Researcher: A lone tryptophan shares this site with several phenylalanines, on a 2'-5' RNA ligase from Lentisphaerota.

The target is: MEELIESPAYIVLDIPSPMAEWIKLVRQRFDEERSRLPAEITLTGSCGTGLISKGQSLREISALLDEAVKKIEPFSAEFGDVQRFENTDIYFLDVKDPEPFRNAHRIISESGIRFEPSPYPYRPHCTLKLRKPPKSVEEFFELFFLQAPKEPFTLNLLSVYSLPGPDSCELLYKSELGRS

The starting nanobody is: EVQLQASGGGLVQAGGSLRLSCAASGRISDNYIMAWFRQAPGKEREFVTAIRWGSGKTSYTDSVKGRFTISRDNAKNTVYLEMNSLKPEDTAVYYCATDKLSLRGAASLVARFKYWGQGTQVTVSS

Modelled complex:
Amino acid sequence: MEELIESPAYIVLDIPSPMAEWIKLVRQRFDEERSRLPAEITLTGSCGTGLISKGQSLREISALLDEAVKKIEPFSAEFGDVQRFENTDIYFLDVKDPEPFRNAHRIISESGIRFEPSPYPYRPHCTLKLRKPPKSVEEFFELFFLQAPKEPFTLNLLSVYSLPGPDSCELLYKSELGRS
Amino acid sequence: EVQLQASGGGLVQAGGSLRLSCAASGRISDNYIMAWFRQAPGKEREFVTAIRWGSGKTSYTDSVKGRFTISRDNAKNTVYLEMNSLKPEDTAVYYCATDKLSLRGAASLVARFKYWGQGTQVTVSS
Repeated sequence: MEELIESPAYIVLDIPSPMAEWIKLVRQRFDEERSRLPAEITLTGSCGTGLISKGQSLREISALLDEAVKKIEPFSAEFGDVQRFENTDIYFLDVKDPEPFRNAHRIISESGIRFEPSPYPYRPHCTLKLRKPPKSVEEFFELFFLQAPKEPFTLNLLSVYSLPGPDSCELLYKSELGRS
Repeated sequence: EVQLQASGGGLVQAGGSLRLSCAASGRISDNYIMAWFRQAPGKEREFVTAIRWGSGKTSYTDSVKGRFTISRDNAKNTVYLEMNSLKPEDTAVYYCATDKLSLRGAASLVARFKYWGQGTQVTVSS
């Protein structure tokens, strides 16, 4: 009997050190509840290609993912500005050049893994604050006009997470981007 | 060192429009925020709108969103505030200010800005 994915699951690119630590420090200041979650950039789930459809085995997903990532070379990235999704309390960092992310997103979407649809176009991003508005005009201003370090970082790891509850996530599988 | 000159205030009837200007005498680097604040009689100075000089990223307080537009002209070292659909509650002295923001706390947003222009009076009559 194969183990099936029964919780919501999604795929991300891992943000490396030292940028990951900077993200967590920002979250400690503006959204402490998220400060313990992984620092990552979305590939599926919230936009573009949606969550991994239930009823698929982790073994099958992992095999398809390992094959797909051979087509995705590690790439350099830089963050852009903090943005807010309109009519929400969701604040995130854009990426400066979305094209390598769009390429990775397309390859994963075409991997053979089954995904739920999403009504939102794909927008690579790193979430900083979720669910609660800033406590004051001062906090809003500091967050909204925050600038990430300009140092580029290399993306070479992809992770599958599940969300068994609203404030937790569980790492299911990790795959390294690379050449065949 | 930056010196700011605000201008363009005046008397206008409700529903009218005004355009304020804030000219900077010194070079504004791309990471500076240019902002407008206002102070009505008997009230504290409050944030109205801001623009990041380099990127043009903007923010507006809720009460002016959709009615006011901030913009910049790099060639003239000037920030503009286009005010439309003016209401009597917009009556105030309007100040421009600039600073480079950091992840350091401050007691208030006003205290965070280092450089201030002199105010320009906007009066909206009913």

Modeller: Every structure and outcome here comes from computation, with no measurement behind it. At the start, the model cannot place the nanobody reliably.

Researcher: What does R112M do, in the binder's CDR3?

Modeller: R112 has no dependable contacts to compare. The mutant outperforms the start in silico and becomes the baseline. M112 lies against target E138, F141 and E142, where a flexible, nonpolar chain probably suits the aromatic ring.

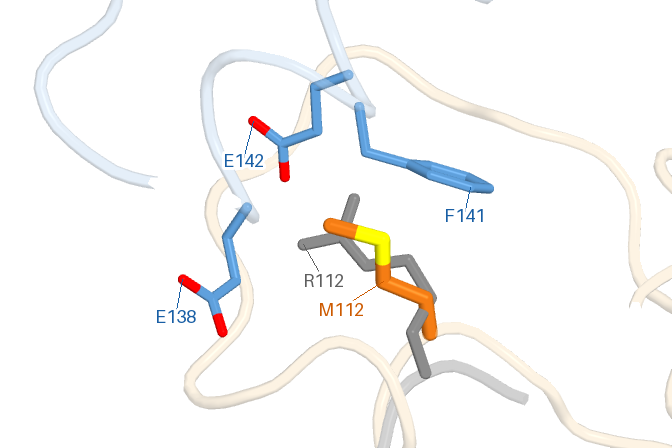
R112M, old side chain gray and new orange, with target E138, F141 and E142 in blue. In every panel, a dashed line is a polar contact in that particular model; a bond that most other predictions lack is treated as absent in the text.

Researcher: And K57F, G105Q and M112H together?

Modeller: K57, in CDR2, touches target D81 and hydrogen-bonds to the V82 and F144 backbones; G105 grazes target R29 and E142; M112 sits as described. This mutant is far less likely to bind, by the model, and has no reliable placement. No single substitution can be blamed.

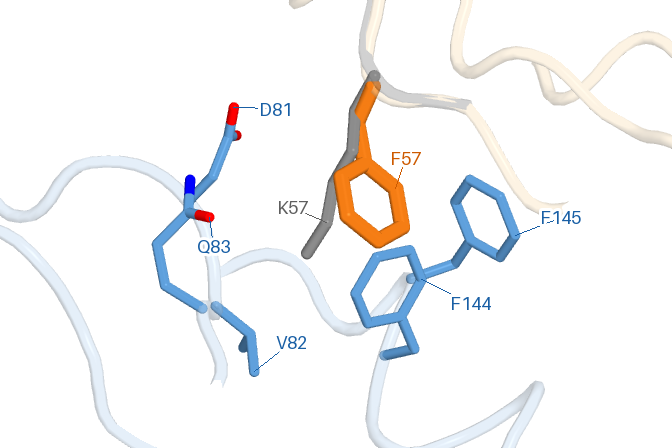
K57F overlaid on the baseline pose, with target D81, V82 and F144.

Researcher: What about N31D in CDR1, with L101I and K114D in CDR3?

Modeller: N31 skims target Q147, L101 rests on target F145, and K114 has no steady partner. The set is predicted to be helpful and is kept. D31 now presses on Q147, and I101 on target F141 and E142. Isoleucine's branching may fit this helix better, though its contribution isn't isolated.

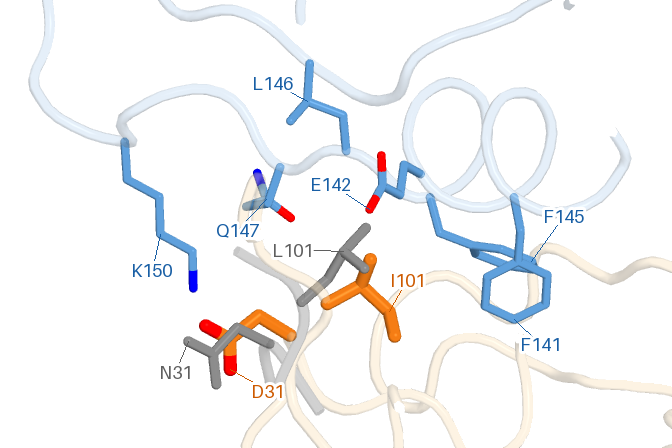
L101I and N31D, with target F141, E142, F145 and Q147.

Researcher: How do I33M, L103I, G105A and L109F fare?

Modeller: On the target, I33 contacts F145; L103 meets R29, F30 and L146; G105's backbone bonds to E142; and L109 covers V137, E138 and F141. The mutant underperforms badly in silico, without a settled pose. Enlarging or reshaping several interface residues may spoil the fit.

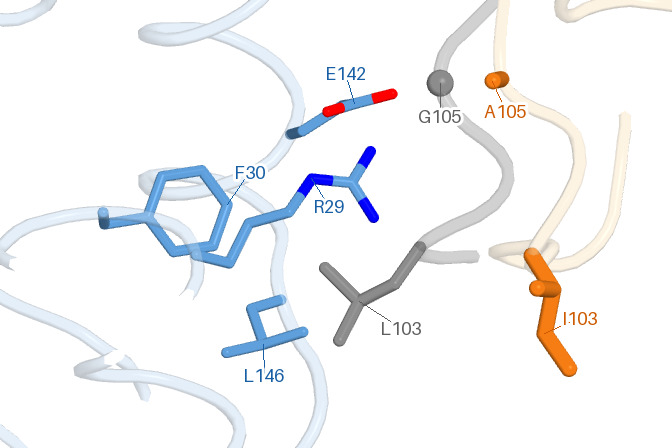
L103I and G105A overlaid on the baseline pose, with target R29, F30, E142 and L146.

Researcher: And K57L, S59V and M112Y?

Modeller: K57 and S59 both lie against target F144 and F145, and M112 against target E138, F141 and E142. The combination is predicted to be very harmful, leaving the pose uncertain. Lost lysine hydrogen bonds or crowding by tyrosine could contribute.

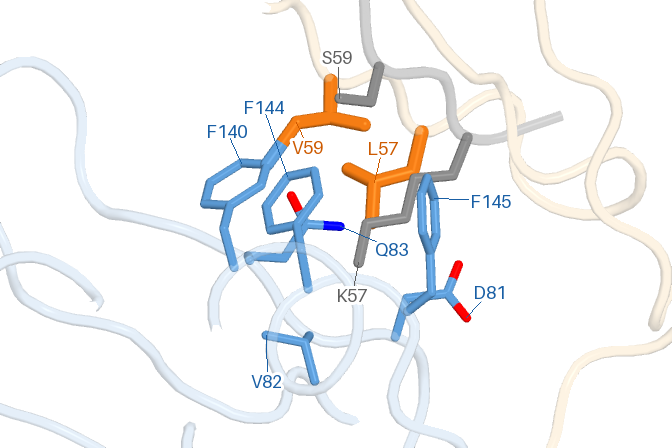
K57L and S59V, with target D81, F144 and F145.

Researcher: What happens with L109N alone?

Modeller: L109 covers target V137, E138 and F141. By the model, binding becomes much less likely, and no convincing pose remains. Asparagine is similar in size but polar, suggesting this patch needs a hydrophobic partner.

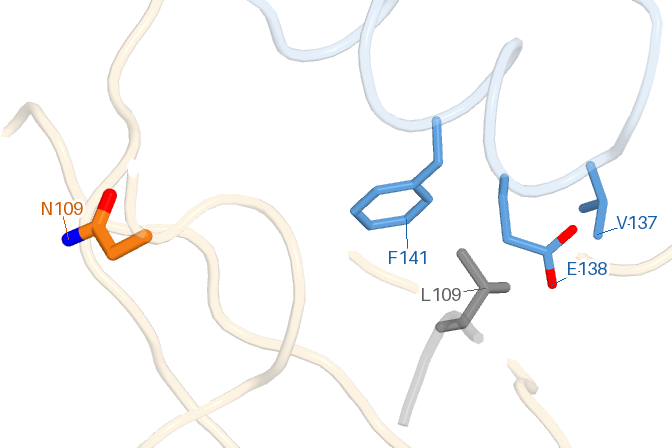
L109N overlaid on the baseline pose, with target V137, E138 and F141.

Researcher: And K57F by itself?

Modeller: K57 touches target D81, F144 and F145, bonding to the V82 and F144 backbones. In silico, the mutant underperforms severely and cannot be placed with confidence. A rigid ring cannot donate those hydrogen bonds and may be too bulky here.

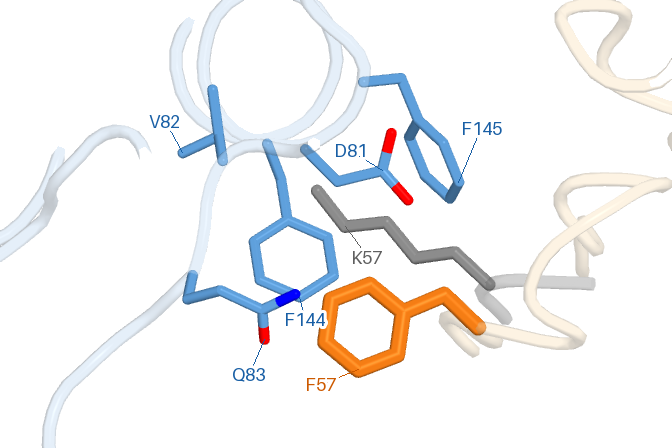
K57F, with target D81, V82, F144 and F145.

Researcher: What of K100T, S102Y and A107T, all in CDR3?

Modeller: K100 lacks a steady contact, while S102 and A107 brush target E142 and E138, respectively. This mutant is more likely to bind, by the model, and becomes the baseline. T100 and Y102 both meet target Q147, which gains hydrogen bonds from binder R52 and the I101 backbone. Closer engagement of that target loop may explain the gain.

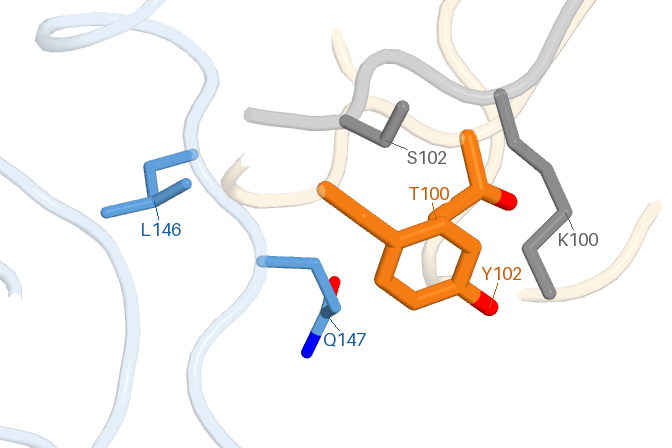
S102Y and K100T, with target L146 and Q147.

Researcher: How about K57T, G105Y and L109I?

Modeller: K57 now also forms a salt bridge with target D81; G105 bonds to target E142; L109 contacts target E138 and F141. The trio is predicted to be harmless but no improvement, so the baseline stays. T57 retains only target F144, Y105 reaches target R29, and I109 keeps leucine's partners. A new salt bridge from binder D31 to target K150 may help offset the lost lysine.

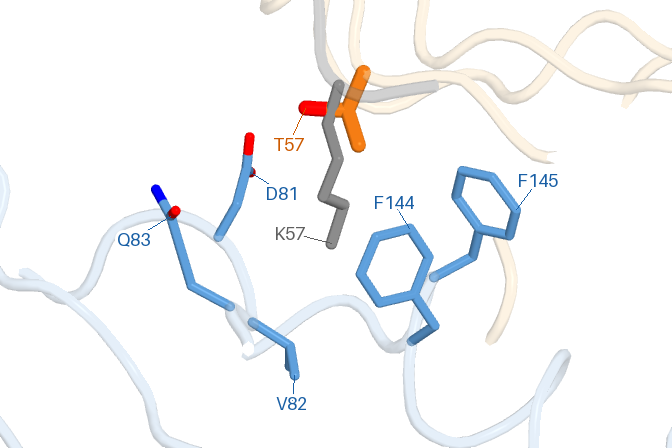
K57T, with target D81, V82 and F144.

Researcher: And D31N, R52G, I101L and M112L?

Modeller: R52, in CDR2, bridges to target D81 and hydrogen-bonds with F145, L146 and Q147. D31 and I101 also engage Q147, while I101 and M112 share target F141. The mutant greatly underperforms the baseline in silico. G52 and N31 hardly reach the target, L101 keeps only F141, and L112 touches target F141 and E142. Losing arginine's network is a plausible cause, but it isn't isolated.

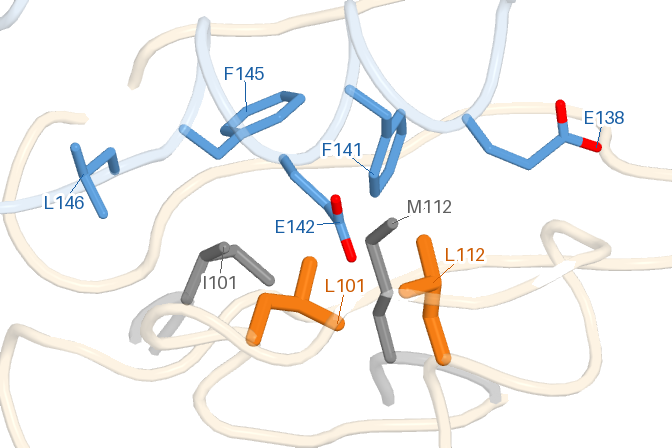
I101L and M112L, with target F141, E142 and F145.

Researcher: What do Y32E, D99T, L109I and A111S do?

Modeller: Only L109 has steady target contacts, with E138 and F141. Together they are predicted to be helpful, and all carry forward. I109 keeps those partners and the other three gain none, so the contacts don't explain the improvement.

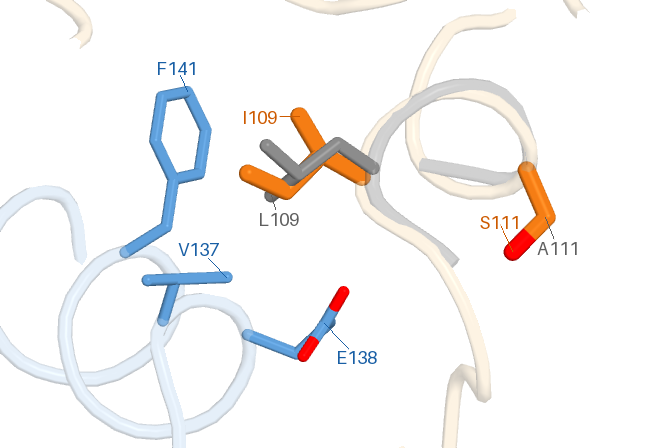
L109I and A111S, with target V137, E138 and F141.

Researcher: And I101S?

Modeller: I101 nestles against target E142, F145 and L146, pairing backbones with Q147. The model makes this mutant far less likely to bind. S101 holds no steady contact, and binder K57 loses its salt bridge. Serine is probably too small and polar to anchor the loop.

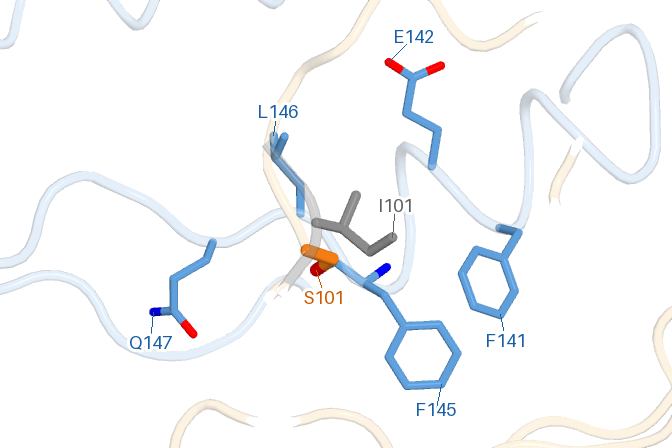
I101S, with target E142, F145, L146 and Q147.

Researcher: What about D31S, I33F and A50M?

Modeller: D31 touches target Q147 and pairs with K150; I33 meets target F145; A50 meets target F141 and F145. These substitutions are predicted to be strongly harmful, with no dependable pose. Larger side chains may crowd the phenylalanines, and serine cannot keep the salt bridge.

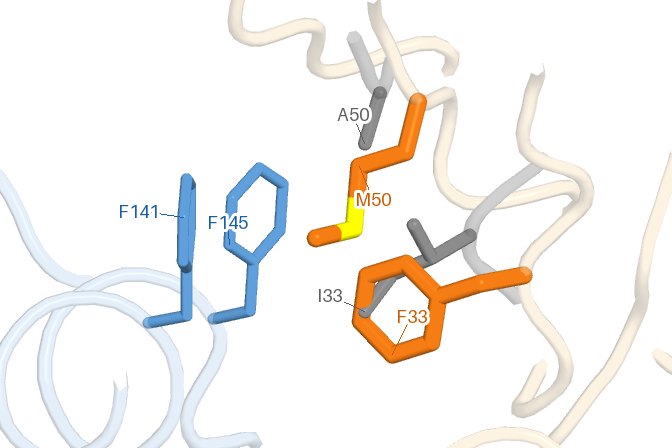
A50M and I33F, with target F141 and F145.

Researcher: How do D31Y, S55A, I101V and S108E compare?

Modeller: D31 and I101 sit as just described, S55 hydrogen-bonds to target D81, and S108 grazes target E138. The mutant underperforms by a wide margin in silico, its placement unresolved. Lost polar bonds, reduced packing or repulsion between glutamates could each matter.

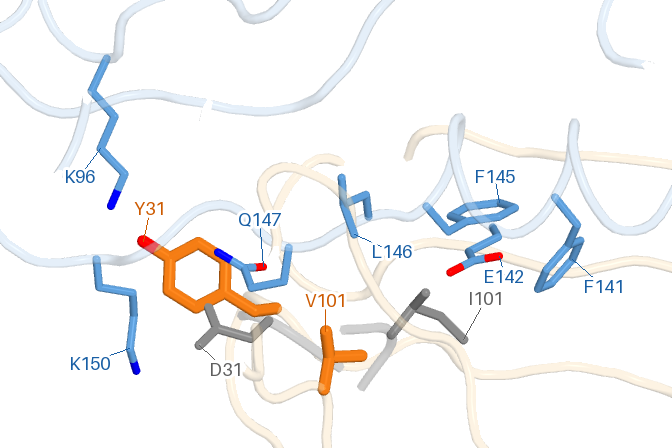
D31Y and I101V overlaid on the baseline pose, with target F145, Q147 and K150.

Researcher: And Y102F?

Modeller: Y102 leans on target Q147. Removing just its hydroxyl is predicted to be very harmful, and the pose becomes unreliable. No hydrogen bond from that hydroxyl to the target is evident, so the contacts leave this unexplained.

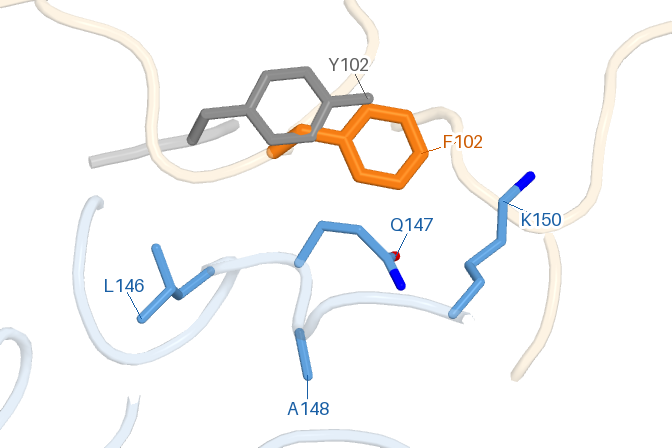
Y102F overlaid on the baseline pose, with target Q147 and K150.

Researcher: Which design comes out best?

Modeller: The one carrying N31D, Y32E, D99T, K100T, L101I, S102Y, A107T, L109I, A111S, R112M and K114D. It far outperforms the start in silico, with a confidently predicted interface.

Its sequence is: EVQLQASGGGLVQAGGSLRLSCAASGRISDDEIMAWFRQAPGKEREFVTAIRWGSGKTSYTDSVKGRFTISRDNAKNTVYLEMNSLKPEDTAVYYCATTTIYLRGATSIVSMFDYWGQGTQVTVSS

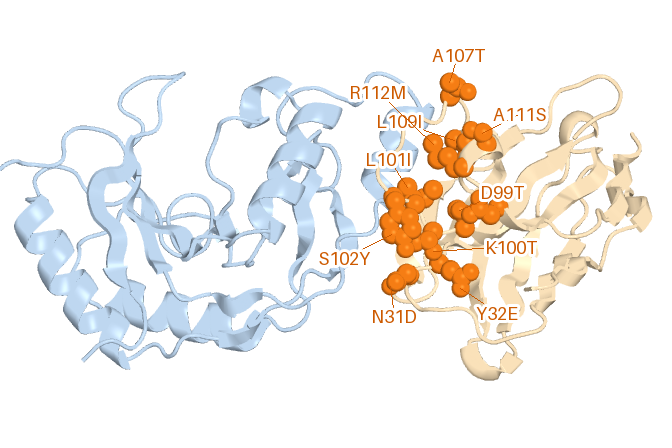
The final complex, target pale blue and binder pale orange, with changed side chains as orange spheres.

Researcher: So what does this target want from a binder?

Modeller: The predictions favor hydrophobic cover for target F141 and F145, supplied by binder I33, F47, A50, I101, M112, F113 and leucine or isoleucine at 109. Binder L103 covers target L25, V26 and F30. Around that core they favor polar partners: binder R52, S55 and K57 for target D81, binder T100 and Y102 for target Q147, and binder D31 for target K150.

Single substitutions argue against serine at binder position 101, asparagine at 109, and phenylalanine at 57 or 102. Removing R52 or enlarging positions 33 and 50 also looks risky, though that evidence comes only from combinations.